Client: The target is a DUF4258 domain-containing protein from Alphaproteobacteria, possibly just one domain of it: MKPIVFAPQAPFKIAQRRLWSTWVERCVRQPDWIENDPTDPTVERRFAVIPEHDARVLRVAVRETEREFFVISAFFDRGARKRHAAKHL

The starting design is a nanobody: QVQLVESGGGLVQAGDSLRLSCAASGRTGGIVMMGWFRQAPGKERERVASIVWSDRGKDYADSVKGRFTISRDNAKRTLYLQMNTLKPEDTAVYYCAAEFITLRDYWGQGTQVTVSS

The two are predicted to dock like this:
Amino acid sequence: MKPIVFAPQAPFKIAQRRLWSTWVERCVRQPDWIENDPTDPTVERRFAVIPEHDARVLRVAVRETEREFFVISAFFDRGARKRHAAKHL
Amino acid sequence: QVQLVESGGGLVQAGDSLRLSCAASGRTGGIVMMGWFRQAPGKERERVASIVWSDRGKDYADSVKGRFTISRDNAKRTLYLQMNTLKPEDTAVYYCAAEFITLRDYWGQGTQVTVSS
């Protein structure tokens, strides 16, 4: 499997946001949906519903290369469902 | 590389208290967060509580806030969950989990908590 790589500060930021790495990995490898990042064409926003956390939607910004997924950010995005529904009417 | 063993589960009456323990052994350096999850039969596993290692920041699921308290004893390498005012809805297998600076997580085998009405 293509490895998932994080910035050096990511473990502390992930813990501060009460995220578990298995949730981030799930979102990167098996997203429920994907959007392009509006400001950087090399970056995707990947989204997954996390049943363990009240079915909230996790957003992960990644840059994918042939060798890796580089995780830029991860957090629960409270508006993601509404925005996704509006774009896919 | 690390082993987590839960204990303290059992059968209790609604309104009772229980204290769960999670003993950590092996390489415990590098933990950035620990927590408790639970899973009732036929339901998705849910978070219960977590504690961030660096600043001891705590998080609780809304369903347990005010009733459950997570804490840690660094000297004993033990995580605790104090569960007060137990309800039948708290019946589940409770799992201890640890997240490491290497961005790997480890899980215990679970301990059963059953709350009868």

How does it sit?

Consultant: Every structure and binding change here comes from computation, with no laboratory measurement behind it. With each chain numbered sequentially, the nanobody's Met33, Phe37, Ala97 and Glu99 surround the target's Trp20, a loop residue. Met33, Val52 and Asp59 meet the target's Arg18, while CDR1 and CDR3 cover a helical stretch from Pro11 to Ala15. Framework residues Glu44 and Arg47 reach the target's Pro51 to Asp54 loop.

Client: The first round makes two CDR3 substitutions, Ala97Leu and Ile101Met. Ala97 rests on the target's Trp20, and Ile101 on its Pro11 and Phe12. Does the pair hurt or help binding?

Consultant: It hurts, by prediction, and no reliable pose emerges. Leucine may crowd Trp20, but either substitution could be responsible. The starting design remains the parent, the best so far, on which each round builds.

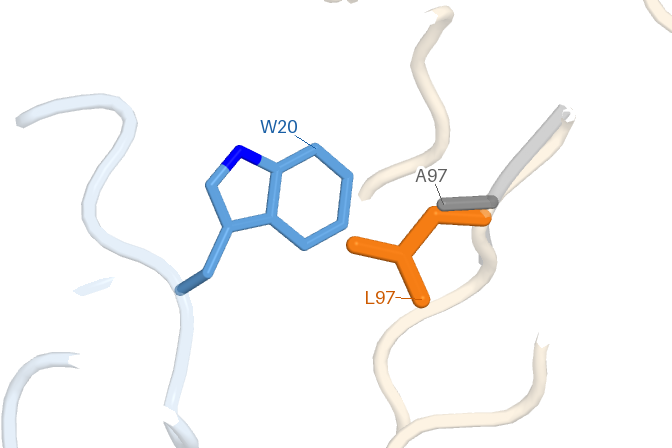
Ala97Leu beside the target's Trp20, with the old side chain gray, the new one orange and target residues blue. In every panel, a dashed line is a polar contact in that particular model; a bond that most other predictions lack is treated as absent in the text.

Client: In CDR2, Asp59 lies against the target's Arg18. Is the Asp59Tyr variant a weaker or stronger partner?

Consultant: Much weaker, the prediction suggests, with no trustworthy placement on the target. A small acidic side chain plausibly suits the positive arginine better than a large neutral ring.

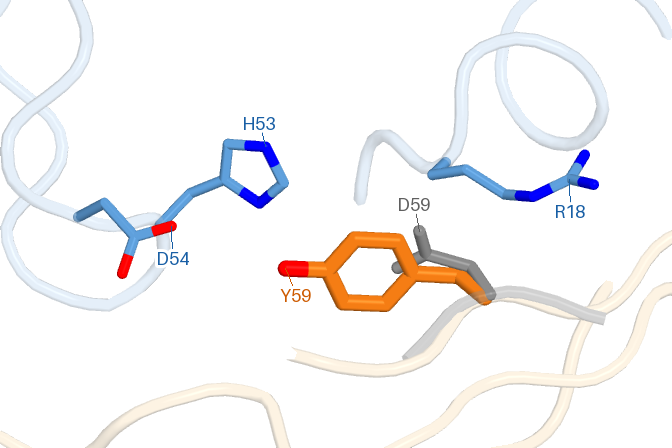
Asp59Tyr laid onto the parent's pose, with the target's Arg18, His53 and Asp54.

Client: Glu99 touches the target's Trp20 and Ser21, hydrogen bonding to the serine's side chain and backbone. In the model, does Glu99Leu tighten or loosen the complex?

Consultant: It tightens the modelled complex greatly and becomes the parent. Leu99 sits against Ala15 and Trp20, while the binder's Asp105 picks up the hydrogen bonds to Ser21 and gains contact with Trp20. The likely benefit is better nonpolar packing without leaving the serine unpartnered.

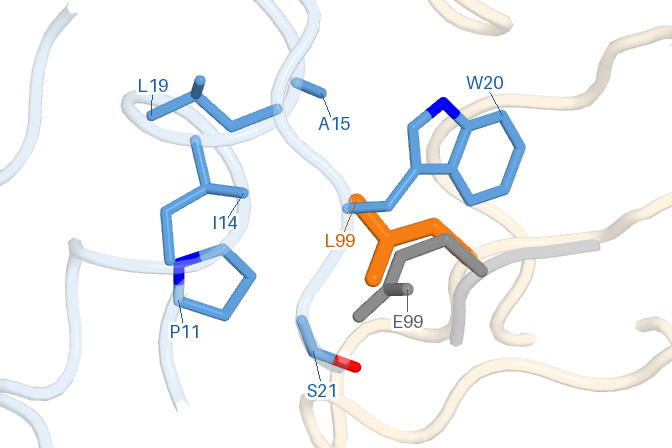
Glu99Leu among the target's Ala15, Trp20 and Ser21.

Client: Next come Val32Leu and Gly57Ser. Val32, in CDR1, now touches the target's Phe12 and Ala15; Gly57, in CDR2, only grazes Arg18. Do they hurt or help?

Consultant: They help predicted binding, and both carry forward. Leu32 extends to Pro11, and Ser57 hydrogen bonds to Arg18, although the binder's Met33 loses Ala15 and Ile101 loses Pro11. Fuller coverage of the helix and a polar partner for arginine could each contribute.

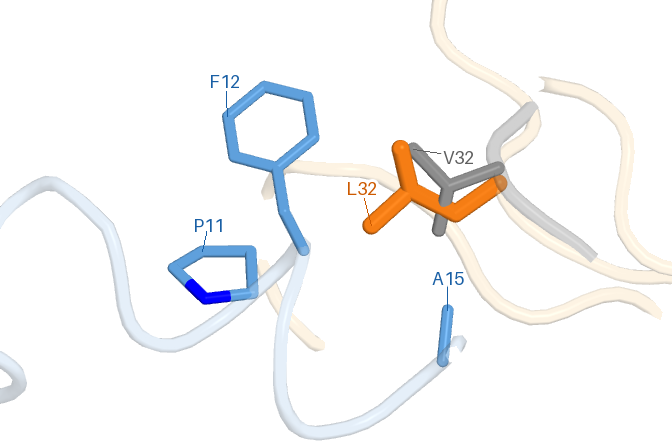
Val32Leu against the target's Pro11, Phe12 and Ala15.

Client: Leu103, in CDR3, nestles against the target's Phe6, Pro11 and Ile14, and its backbone hydrogen bonds to Ser21. Is Leu103Trp a weaker or stronger partner?

Consultant: Weaker, as computed. Tryptophan keeps the nonpolar contacts and also presses on Ser21 and Val24, but the backbone hydrogen bond disappears. The rigid ring may be too bulky to seat well.

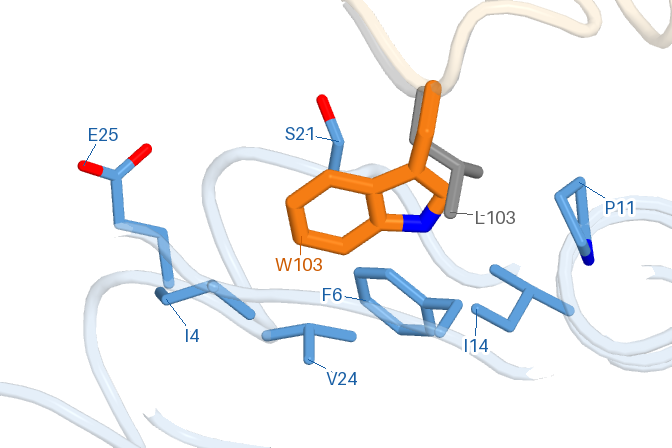
Leu103Trp with the target's Phe6, Pro11, Ile14, Ser21 and Val24.

Client: Met34, in CDR1, hardly reaches the target's Trp20. Does Met34Leu tighten or loosen the complex?

Consultant: Neither; the modelled binding is about the same. Leucine is equally peripheral to Trp20, which probably explains it. The parent keeps methionine.

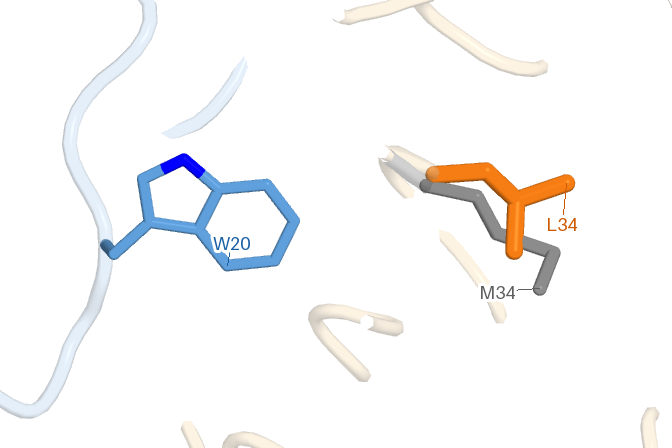
Met34Leu near the target's Trp20.

Client: Take Leu99Gly with Asp105Arg. Leu99 covers the target's Ala15 and Trp20, while Asp105 touches Trp20 and hydrogen bonds to Ser21 and Thr22. Does this hurt or help?

Consultant: It hurts badly in the prediction, leaving no dependable pose. Glycine removes a packing side chain, and arginine replaces a short hydrogen bond acceptor with a long, positive donor. Either could be damaging.

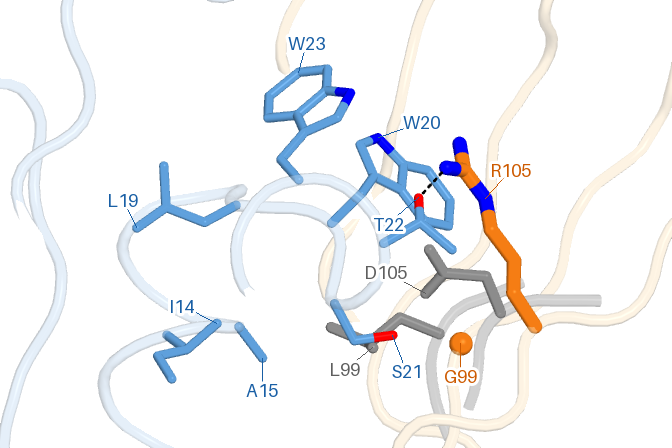
Leu99Gly and Asp105Arg around the target's Ala15, Trp20, Ser21 and Thr22.

Client: What about Asp59Val with Ala98Met? Asp59 meets the target's Arg18, and Ala98 just brushes Trp20. Weaker or stronger?

Consultant: Far weaker, according to the model. Val59 still touches Arg18 and Met98 stays marginal, but the binder's Leu32 loses Ala15, and Arg47 loses its packing on His53 and its salt bridge to Asp54. Removing the negative charge may shift the binder, though Met98 could share the blame.

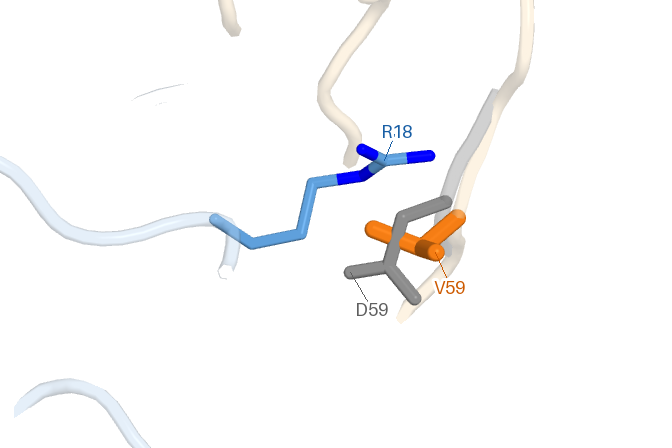
Asp59Val beside the target's Arg18.

Client: Leu32 spans the target's Pro11, Phe12 and Ala15. Does Leu32Gln tighten or loosen the modelled complex?

Consultant: It loosens it. Glutamine only skims those residues, and the binder's Ile101 shifts from Phe12 to Pro11. A polar amide seems a poor match for this greasy helix face.

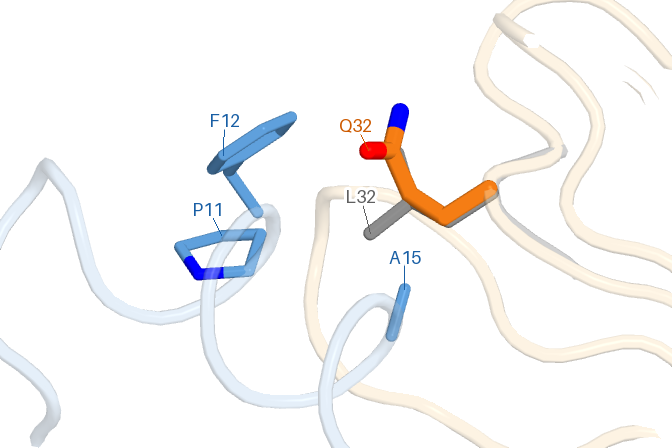
Leu32Gln facing the target's Pro11, Phe12 and Ala15.

Client: Suppose Leu32Gln, at that same helix face, comes with Asp59Ile, at the Arg18 contact. Does that hurt or help?

Consultant: Predicted binding suffers severely, and no convincing pose remains. Glutamine alone costs less, so isoleucine appears to add damage, consistent with Arg18 favoring an acidic neighbor.

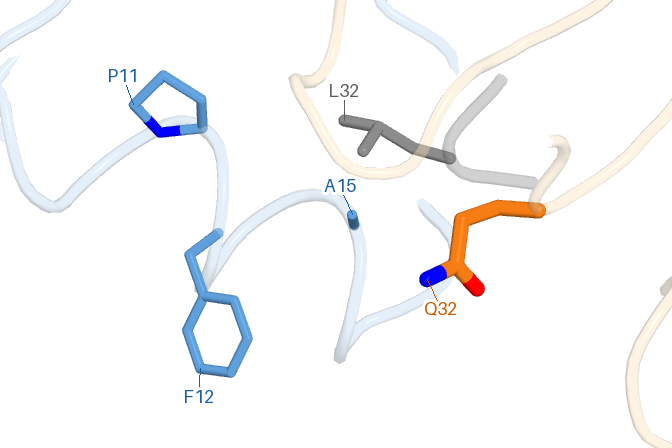
Leu32Gln with the target's Pro11, Phe12 and Ala15.

Client: In CDR1, Met33 lies on the target's Arg18 and Trp20, while Gly35 scarcely meets Trp20. Is a variant with Met33Phe and Gly35Ala weaker or stronger?

Consultant: It is expected to be much weaker. Phe33 adds contacts with Ala15 and Leu19, and Ala35 reaches Trp20. However, the binder's Leu32 and Ile101 both lose Phe12, and Leu99 loses Ala15. The added bulk may lever these neighbors off the helix, though the two substitutions cannot be separated.

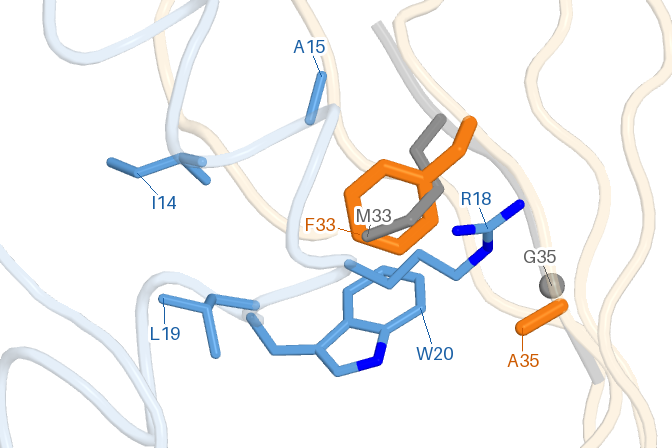
Met33Phe and Gly35Ala with the target's Ala15, Arg18, Leu19 and Trp20.

Client: Now Leu32Trp and Ala97Asp, replacing side chains that touch the Pro11 to Ala15 face and Trp20, respectively. Do they tighten or loosen the complex?

Consultant: They loosen the computed complex sharply, and its arrangement becomes uncertain. Tryptophan may be oversized for the helix face, or aspartate may bury a charge against the target's aromatic ring.

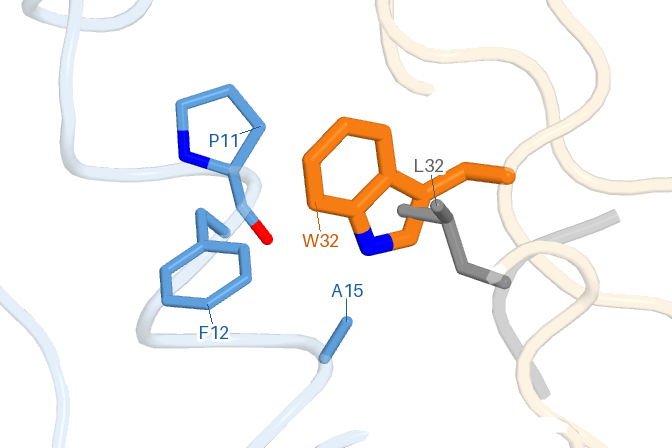
Leu32Trp at the target's Pro11, Phe12 and Ala15.

Client: Consider Gly29Asp with Leu103Met. Gly29, in CDR1, has no consistent target contact; Leu103 touches Phe6, Pro11 and Ile14, with its backbone bond to Ser21. Do they hurt or help?

Consultant: They help, in the prediction, and both enter the parent. Met103 keeps the nonpolar contacts and, like Leu99, now rests on Ser21, although its backbone hydrogen bond is gone. Tryptophan loses that bond too, so methionine's flexibility may be what distinguishes it. Asp29 makes no steady contact, but an indirect contribution remains possible.

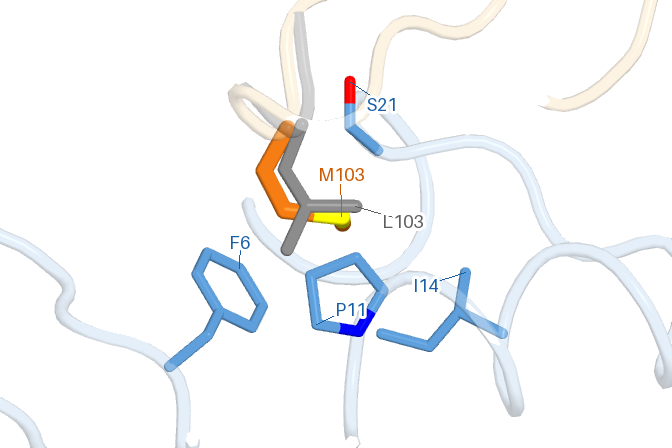
Leu103Met among the target's Phe6, Pro11, Ile14 and Ser21.

Client: Then Gly35Met with Leu99Asp. Gly35 is at the fringe of the target's Trp20, and Leu99 touches Ala15, Trp20 and Ser21. Weaker or stronger?

Consultant: Apparently neither, as modelled, so the parent stands. Met35 contacts Trp20 and Trp23. Asp99 gives up Ala15, which the binder's Met33 picks up, and hydrogen bonds to Ser21. Asp105 loses its bonds to that serine and forms one to Trp20. Gains and losses may cancel, so an acid at 99 can be tolerated in this combination.

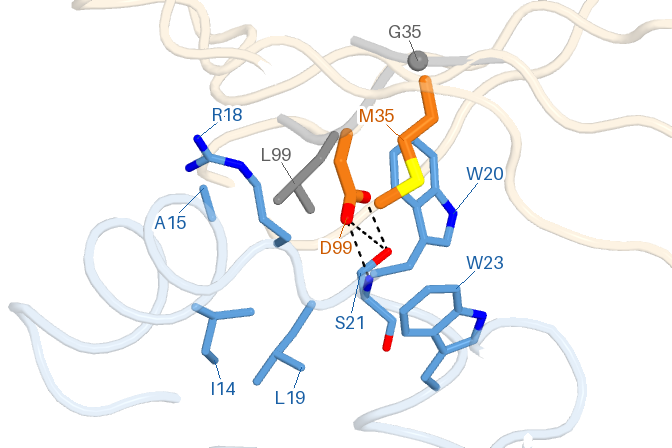
Gly35Met and Leu99Asp around the target's Ala15, Trp20, Ser21 and Trp23.

Client: Ser50, in CDR2, lightly brushes the target's Arg18 and Trp20. Does Ser50Thr tighten or loosen the complex?

Consultant: Neither; predicted binding is essentially unchanged. Threonine makes firmer contact with Trp20, but one extra methyl group seems to add little. Serine stays.

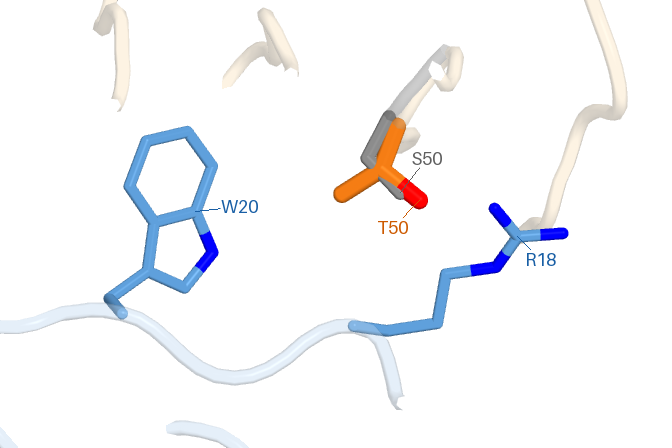
Ser50Thr near the target's Arg18 and Trp20.

Client: How about Leu32Val with Ala97Trp? Leu32 covers the target's Pro11, Phe12 and Ala15, and Ala97 abuts Trp20. Does the pair hurt or help?

Consultant: The model predicts it hurts greatly and offers no credible pose. Earlier parents bind with valine at 32 in the model, which casts suspicion on Trp97. Every enlargement of Ala97 accompanies a lost pose, suggesting little room there, though none is tested alone.

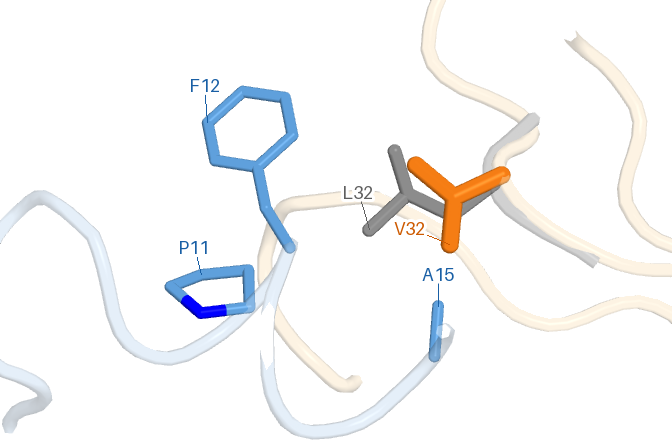
Leu32Val laid onto the parent's pose, with the target's Pro11, Phe12 and Ala15.

Client: Asp105 touches the target's Trp20 and Ser21 and hydrogen bonds to Ser21 and Thr22. Is Asp105Phe a weaker or stronger partner?

Consultant: Far weaker, the computation indicates. Phenylalanine lies against Trp20 and Thr22, but all those hydrogen bonds vanish. Nonpolar contact apparently cannot replace a carboxylate that satisfies the target's hydroxyl and backbone groups.

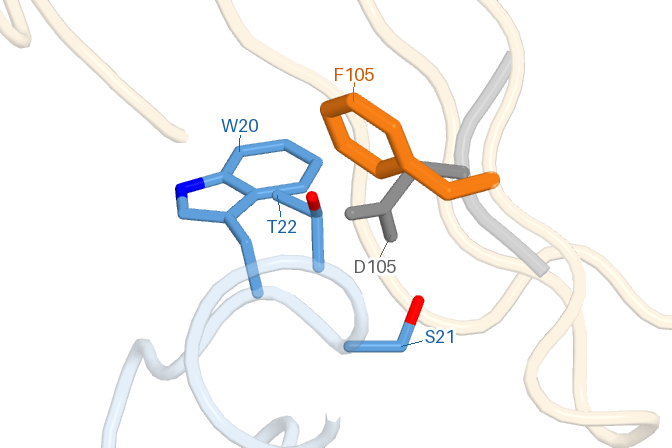
Asp105Phe beside the target's Trp20, Ser21 and Thr22.

Client: Which design comes out best overall?

Consultant: The one carrying Gly29Asp, Val32Leu, Gly57Ser, Glu99Leu and Leu103Met. It has a confidently modelled interface and is predicted to bind far better than the start. Its sequence is: QVQLVESGGGLVQAGDSLRLSCAASGRTDGILMMGWFRQAPGKERERVASIVWSDRSKDYADSVKGRFTISRDNAKRTLYLQMNTLKPEDTAVYYCAALFITMRDYWGQGTQVTVSS

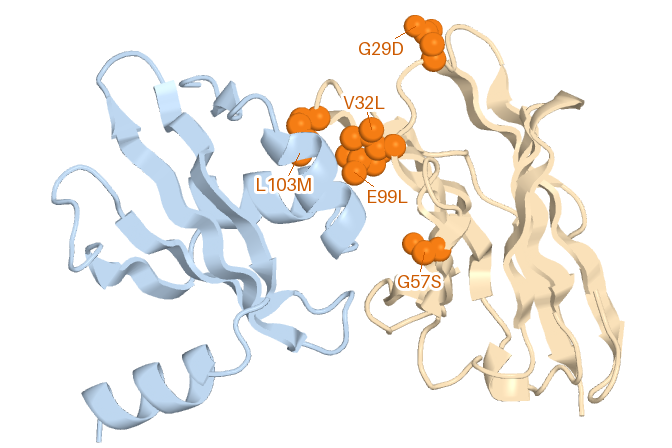
The whole final complex, with the target pale blue, the binder pale orange and side chains that differ from the start as orange spheres.

Client: So what does this target want from a binder?

Consultant: The predictions favor medium-sized nonpolar side chains over its hydrophobic surface: Leu99 at Ala15 and Trp20, the clearest single gain; Leu32 along Pro11, Phe12 and Ala15; and methionine or leucine at 103, against Phe6 and Ile14. Met33, Phe37 and a small Ala97 complete the packing around Trp20.

They also favor polar partners nearby: Asp105 for the target's Ser21 and Thr22, and Asp59 and Ser57 for its Arg18. Arg47 ties the framework to Glu52, His53 and Asp54, though no round varies it.

They disfavor replacing Asp59 or Asp105 with hydrophobic residues, putting glutamine at 32, or putting tryptophan at 103. Extra bulk at 33 or 97 also looks risky, on evidence from paired substitutions only. An added contact seems worth little if it displaces the packing and hydrogen bonds around it.